The target was an HTH cro/C1-type domain-containing protein from Lentisphaerota.

Target sequence: MSDNINIYMPAEVSRILADRARKLRLQYRMRQVTLSEKSGVPAISIRRFESTGMISLSSLLKIAGALNCLDKFLELFPPHEAGTMAELERVEGKKSRQRGTL

Starting antibody Fv, numbered sequentially along each chain: VH: QVQLVQSGAEVKKPGASVKVSCRASGYNFTDYDISWVRQAPGQGLEWMGWIDAEFDVADYSQKLQGRVTMTTDTSTNTVYMELRTLQSDDTAVYYCARDEYDPKNPDDYNGMDVWGQGTTVTVSS VL: DVVMTQSPLSLPVTLGQPASISCRSSQSLLLGNRNNYLNWFQQGPGQSPRRLIYKASNRDSGVPDRFSGSGSGTDFTLKISRVEAEDVGVYYCMQNYDYPLTFGGGTKVEIK

The predicted pose of the binder on its target:
Amino acid sequence: MSDNINIYMPAEVSRILADRARKLRLQYRMRQVTLSEKSGVPAISIRRFESTGMISLSSLLKIAGALNCLDKFLELFPPHEAGTMAELERVEGKKSRQRGTL
Amino acid sequence: QVQLVQSGAEVKKPGASVKVSCRASGYNFTDYDISWVRQAPGQGLEWMGWIDAEFDVADYSQKLQGRVTMTTDTSTNTVYMELRTLQSDDTAVYYCARDEYDPKNPDDYNGMDVWGQGTTVTVSS
Amino acid sequence: DVVMTQSPLSLPVTLGQPASISCRSSQSLLLGNRNNYLNWFQQGPGQSPRRLIYKASNRDSGVPDRFSGSGSGTDFTLKISRVEAEDVGVYYCMQNYDYPLTFGGGTKVEIK
């Protein structure tokens, strides 16, 4: 691993995420109102988020869902890894069934 | 209580600029955005843009893009709107208004709840 | 831009009688099945605008209960159940569903 330690304040991360979300929306050729309709987040709030980085977690997750990025949030705070073969087999079995529920 | 007090009337010649101030009181200034709305004589209301008071970040209507600048001064709880390259059809009453967020959902807005008294700007040769 | 169309443009009323103002938008202002992003403002003679109604039907604090808002999607109505002399002025609808924010052309209410 390189010694590239990024010391970000929470506000800086918010602005980075806002910029990335805006760029992804534009890559999909969406207007802010189109993202609003798809996510259920008011267009005014999307505009404020893209400009300031400020948004609630609930609304951010709705936007991420509309941009097909919701699963990336599940990579934060990872659960304890399965430690046995029996646990691994149970986890893989659940993965094949859960596709139908999500 | 919650108040927006605007600067006084201005008379300008075509090509000049005007800078209107809007001083807020009775609430936490950085918690709310400020919109600017103008009204030409005998006409309806036209939204010009808004500014986020906390981040000093503004968005303008496309019609005015390039001619308008909005700024804040948090030390005086004041928003400024400057309109450049004035023409006769910029003659109007200019209002600042506070954008109210929804108390139940702070990512949502209920519209402009408190308005300033208005600033008359007259552009004549 | 979302076009907001008000009718009537002029509404002469008799004191104590009801009044009704229509506002139609060029697109739906309903986000999901939840909120209609429609405001009503009143502007008395020589006055700045005052918000009456937000999100189509919510009366602002301090607004008399003779004012009510209704409608959804593209068609909205402001009603005054019994007009009083202080209700004279111009009424505007406004949408805050999409940018730019846009107002209706206004309805002038006056006592005949």

All structures and changes in binding were computed predictions, not laboratory measurements.

We began with heavy-chain Asp59→Ser, and binding was predicted to be poorer. In CDR-H2, the aspartate had lain against the target's Arg47 and formed a salt bridge with it. Serine is shorter and uncharged, and losing that pairing may explain why the variant found no reliable placement.

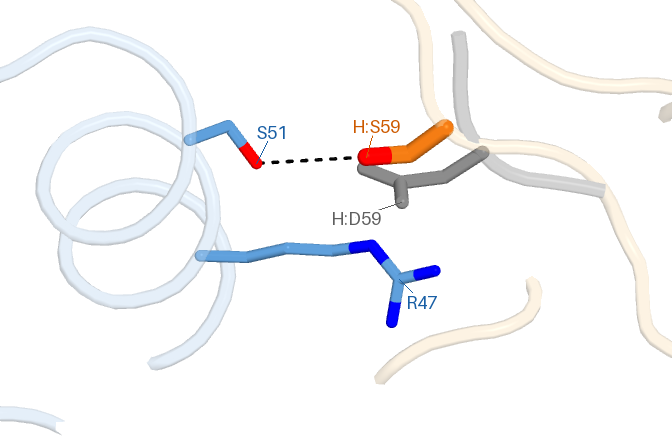
Heavy-chain Asp59→Ser beside the target's Arg47 and Ser51, with the old side chain gray, the new one orange and target residues blue. The close-ups each come from a single predicted structure, whose polar contacts are dashed; the text follows the consensus of the predictions, so the two can differ.

Given heavy-chain Tyr109→Trp, the variant was expected to fall short of the working design, still our starting antibody. This CDR-H3 tyrosine had touched the target's Ile44 and Arg48, hydrogen-bonding to the latter. Tryptophan is bulkier and lacks the hydroxyl, so it perhaps fitted less well; its complex was uncertain.

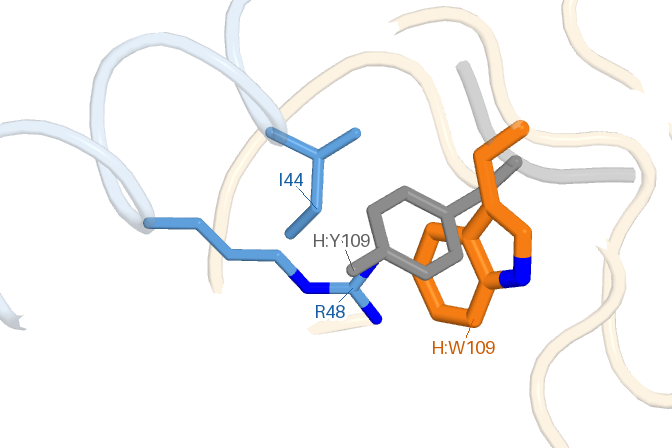
Heavy-chain Tyr109→Trp with the target's Ile44 and Arg48.

The heavy-chain Asp108→His variant was predicted to bind worse. The aspartate, also in CDR-H3, had rested on the target's Pro42. Histidine changed both shape and charge, and with no convincing arrangement to inspect, we could not tell which mattered.

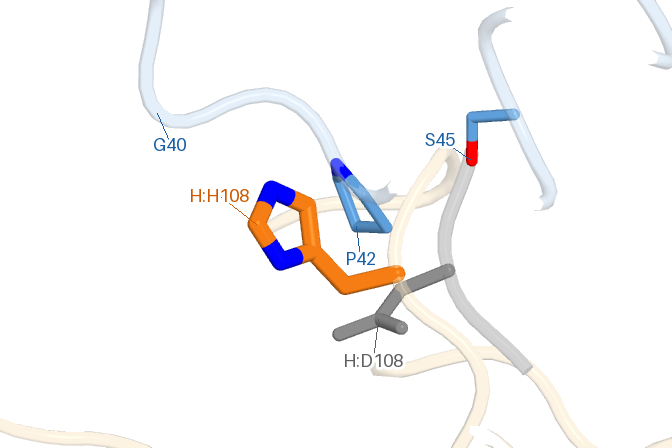
Heavy-chain Asp108→His with the target's Gly40, Pro42 and Ser45.

With light-chain Tyr37→Leu, recognition was predicted to deteriorate. The CDR-L1 tyrosine had also met the target's Pro42, while the leucine variant could not be placed reliably. Aromatic faces suit proline rings, and a branched side chain was presumably a poor substitute.

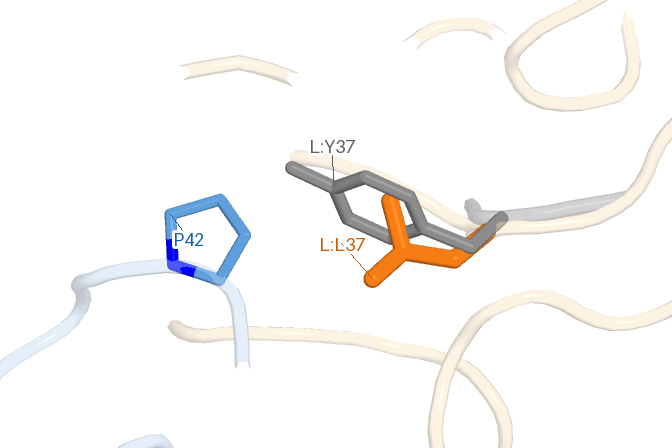
Light-chain Tyr37→Leu with the target's Pro42.

With heavy-chain Tyr109→Asp, the modelled complex seemed more loosely bound. An acid might have paired with the target's Arg48, but no dependable binding geometry emerged. Any attraction apparently failed to make up for the ring's contacts with that arginine and Ile44.

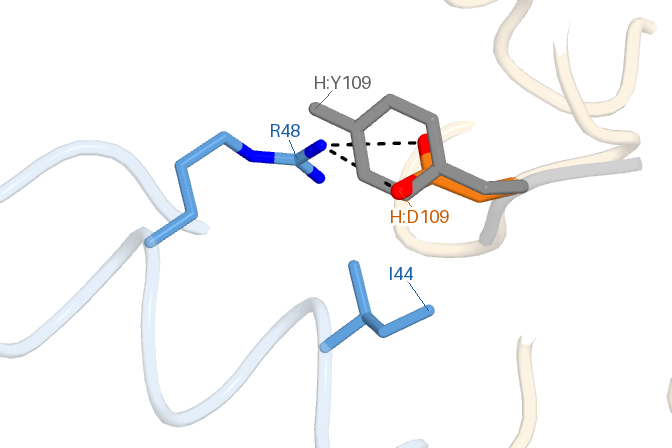
Heavy-chain Tyr109→Asp with the target's Ile44 and Arg48.

Round six combined heavy-chain Asp59→Tyr and Asp108→His, for a predicted loss of affinity. The pair removed the acid bridging to the target's Arg47 and altered the residue on its Pro42, leaving the complex ill-defined. The histidine had already been unfavorable alone, so the tyrosine's share was unknown.

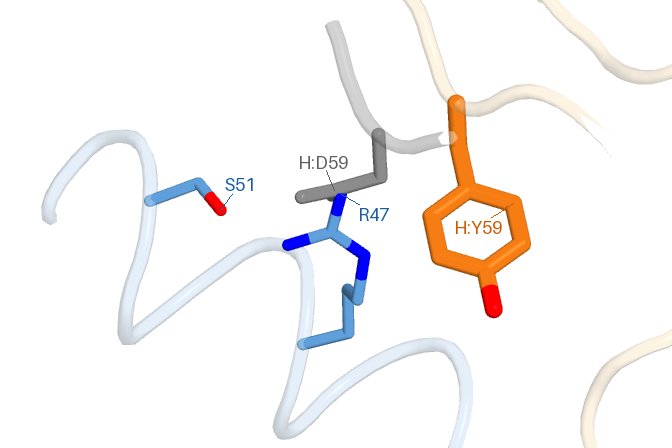
Heavy-chain Asp59→Tyr with the target's Arg47 and Ser51.

After heavy-chain Phe55→Asn, computed binding was comparable. The CDR-H2 phenylalanine had covered the target's Thr52 and Met54; asparagine instead hydrogen-bonded to the target's Arg15. A polar contact seemed to compensate for the lost packing, but without a gain we kept phenylalanine.

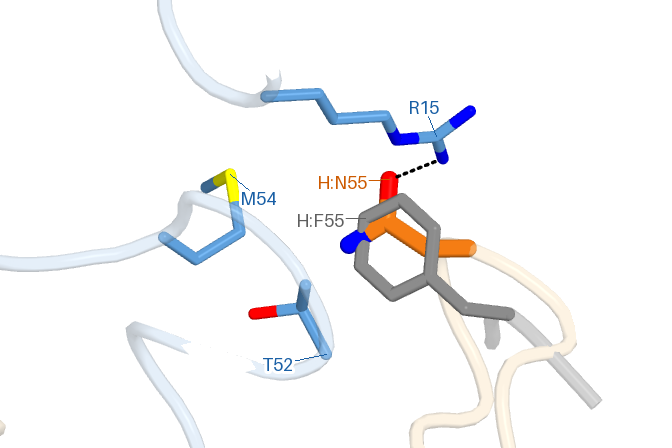
Heavy-chain Phe55→Asn with the target's Arg15, Thr52 and Met54.

Given heavy-chain Asp108→Thr, we expected weaker binding than the working design's. Like histidine, threonine produced no trustworthy complex. The aspartate's contact with the target's Pro42 did not readily explain that sensitivity; perhaps it helped to shape its own loop.

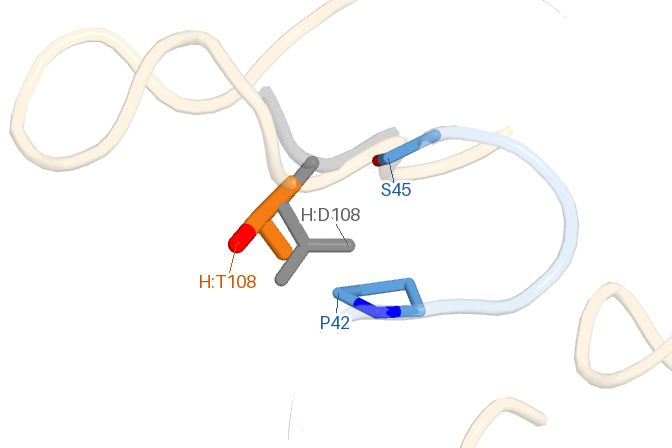
Heavy-chain Asp108→Thr with the target's Pro42 and Ser45.

The light-chain Leu31→Gly variant was predicted to bind less well. From CDR-L1, leucine had reached the target's loop at Gly40 and Pro42. Glycine offers no side chain to cover that surface and adds flexibility, either of which could account for the uncertain placement.

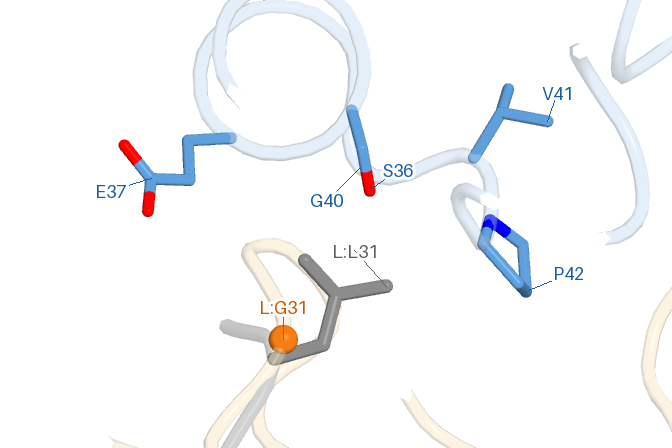
Light-chain Leu31→Gly with the target's Ser36, Glu37, Gly40, Val41 and Pro42.

With heavy-chain Asp52→Tyr and Tyr109→Gly together, recognition was predicted to improve greatly. In CDR-H2, Asp52 had formed a salt bridge with the target's Arg48 and touched Thr52. The new tyrosine lay across the target's Arg48, Ser51 and Thr52, a broader stretch of helix. Gly109 made no lasting contact, while heavy-chain Tyr101 now leaned on the target's Arg48. Aromatic rings pack well against arginine, which offered a plausible explanation, though this round alone could not separate the swaps. The double variant became the working design.

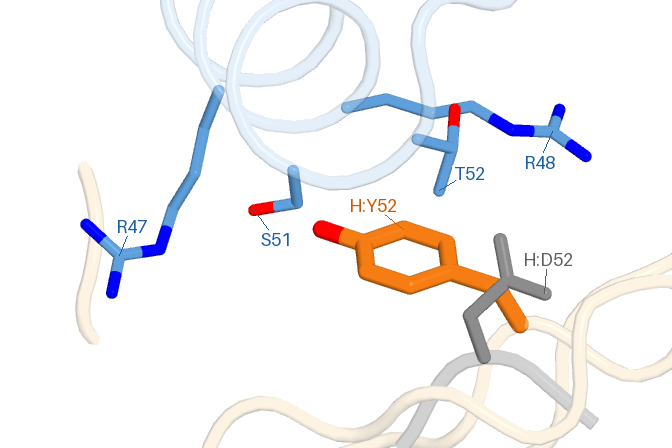
Heavy-chain Asp52→Tyr with the target's Arg47, Arg48, Ser51 and Thr52.

With heavy-chain Tyr52→Asp, the modelled complex seemed far more loosely bound. This reversal kept Gly109 but withdrew the ring from the target's Arg48, Ser51 and Thr52, and the antibody no longer settled into a clear position. The earlier gain therefore depended on Tyr52, which we retained.

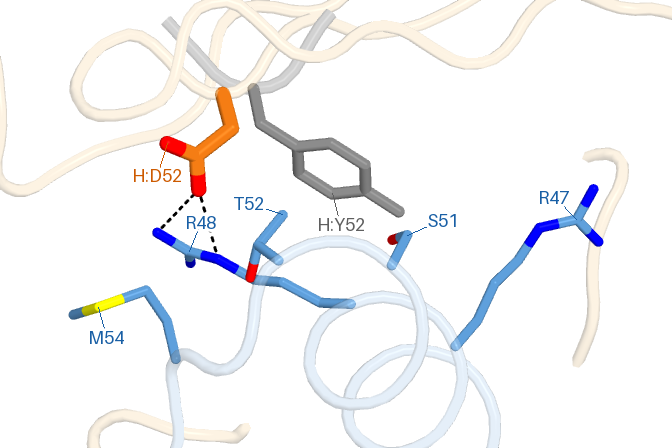
Heavy-chain Tyr52→Asp with the target's Arg47, Arg48, Ser51, Thr52 and Met54.

Round twelve paired heavy-chain Phe55→Gln with light-chain Tyr97→Lys, for a large predicted loss of affinity. The phenylalanine had sat on the target's Thr52 and Met54, while the CDR-L3 tyrosine had touched the target's Val33 and hydrogen-bonded to Glu37. Lysine could in principle pair with that glutamate, but no credible complex appeared. The earlier tolerance of heavy-chain Asn55 cast suspicion on the lysine, although neither swap was tried alone.

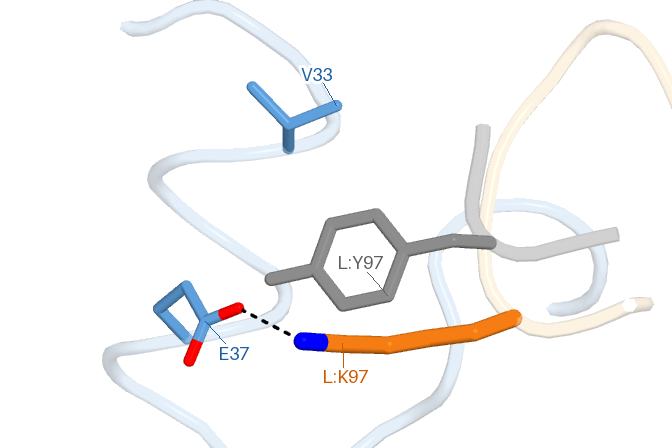
Light-chain Tyr97→Lys with the target's Val33 and Glu37.

After heavy-chain Gly109→Tyr, binding was expected to be better. Where glycine had held no stable contact, the restored ring packed against the target's Ile44, though without its original hydrogen bond to Arg48. Covering that hydrophobic side chain probably supplied the gain. This became the working design, carrying both Tyr52 and Tyr109 in the heavy chain.

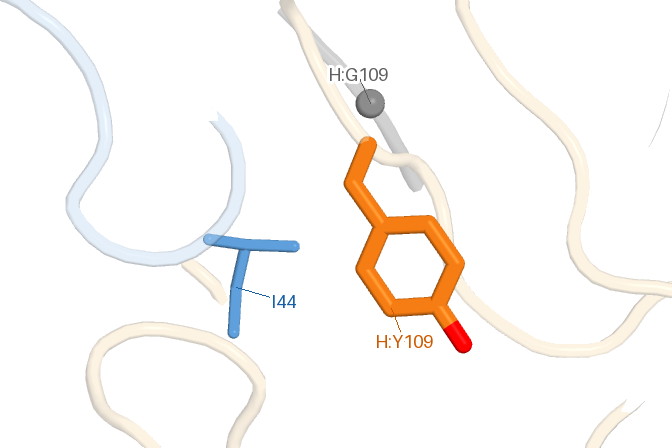
Heavy-chain Gly109→Tyr with the target's Ile44.

Given heavy-chain Tyr109→Arg, the variant was expected to trail the working design. Arginine still reached the target's Ile44, but brought a positive charge close to its Arg48. Repulsion plausibly outweighed a new hydrogen bond from heavy-chain Tyr101 to that same target arginine.

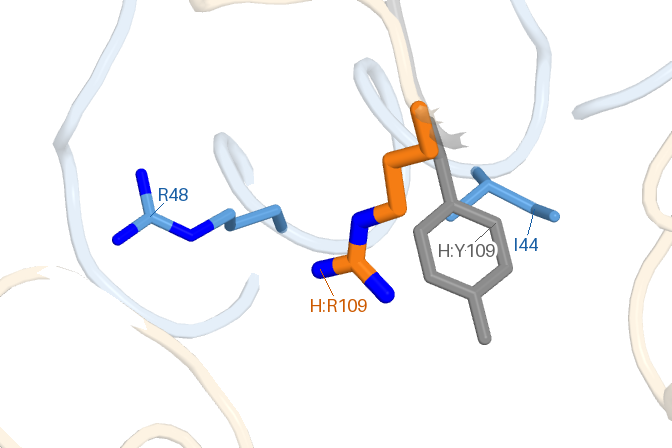
Heavy-chain Tyr109→Arg with the target's Ile44 and Arg48.

The light-chain Asp98→Gly variant was predicted to bind more weakly. This CDR-L3 aspartate had made a salt bridge to the target's Arg31 and rested against Val33. Glycine only grazed the target's Val33, Ala43 and Ile44, apparently too little to replace the charge pair and packing.

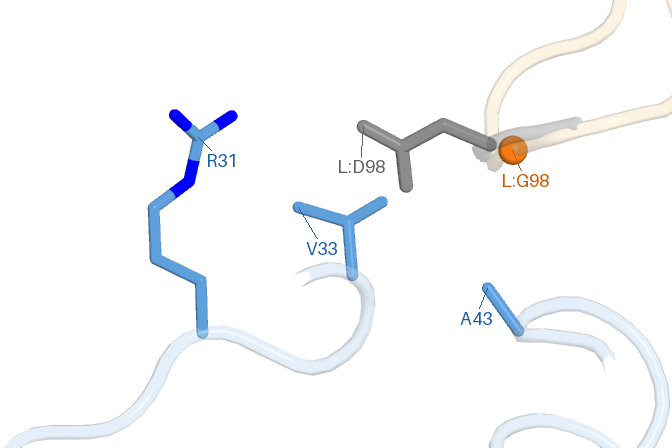
Light-chain Asp98→Gly with the target's Arg31, Val33 and Ala43.

With heavy-chain Asp59→Gln and light-chain Tyr99→Arg, recognition was predicted to deteriorate sharply. Both original residues had engaged the target's Arg47, the aspartate through a salt bridge and the CDR-L3 tyrosine through packing. Removing the acid while adding a positive charge probably made that neighborhood unwelcoming. The complex was unresolved, and we could not divide the blame.

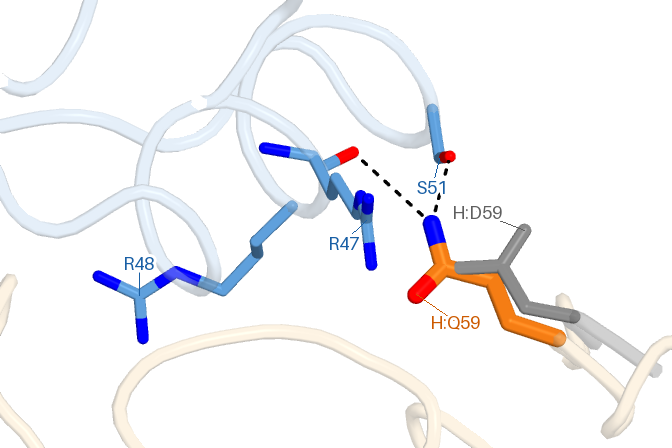
Heavy-chain Asp59→Gln with the target's Arg47, Arg48 and Ser51.

With heavy-chain Asp59→Trp, the modelled complex seemed much more loosely bound. A large neutral ring replaced the salt bridge to the target's Arg47, and no reliable placement remained. Bulk may have contributed, but every replacement here, including little serine, had removed the negative charge and belonged to a poorer variant.

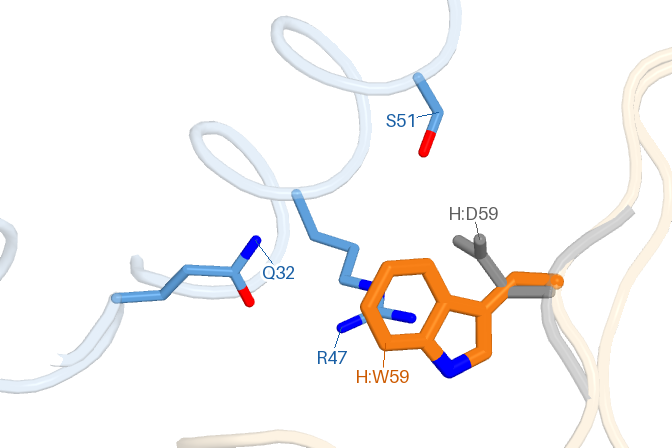
Heavy-chain Asp59→Trp overlaid on the earlier design's pose, with the target's Gln32, Arg47 and Ser51.

The best design overall came from round thirteen: VH: QVQLVQSGAEVKKPGASVKVSCRASGYNFTDYDISWVRQAPGQGLEWMGWIYAEFDVADYSQKLQGRVTMTTDTSTNTVYMELRTLQSDDTAVYYCARDEYDPKNPDDYNGMDVWGQGTTVTVSS VL: DVVMTQSPLSLPVTLGQPASISCRSSQSLLLGNRNNYLNWFQQGPGQSPRRLIYKASNRDSGVPDRFSGSGSGTDFTLKISRVEAEDVGVYYCMQNYDYPLTFGGGTKVEIK

It had a confidently modelled interface and was predicted to bind far better than the starting antibody. Because heavy-chain Tyr109 had been restored, the whole gain belonged to one swap, heavy-chain Asp52→Tyr.

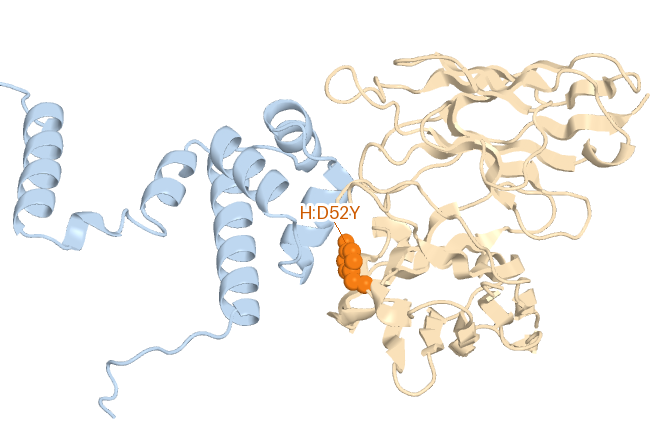
The whole final complex, with the target pale blue, the antibody pale orange and the changed side chain, heavy-chain Tyr52, as orange spheres.

So what did this target want? The predictions favored different partners for two neighboring arginines. The target's Arg48 was best served by aromatic packing, from heavy-chain Tyr52 with Tyr101 alongside. Its Arg47 favored an acid, heavy-chain Asp59, with light-chain Tyr99 nearby, and its Arg31 likewise favored light-chain Asp98.

The nonpolar surfaces favored substantial side chains: heavy-chain Tyr109 on the target's Ile44, and light-chain Leu31 and Tyr37 around its Pro42. Light-chain Tyr97 supplied both packing and a hydrogen bond, though it was never changed alone. Heavy-chain Trp50 on the target's Ile44, and heavy-chain Asp107 hydrogen-bonding to the target's Ser56 and Ser59, persisted but went untested. Heavy-chain position 55 accepted either phenylalanine or asparagine.

The predictions argued against placing positive charge near the target's Arg47 and Arg48, stripping useful side chains down to glycine, or replacing heavy-chain Asp108, at least in the starting antibody. Nor did they support trading every acid for a ring: that exchange was strongly favored at heavy-chain position 52 and strongly disfavored, with tryptophan, at position 59.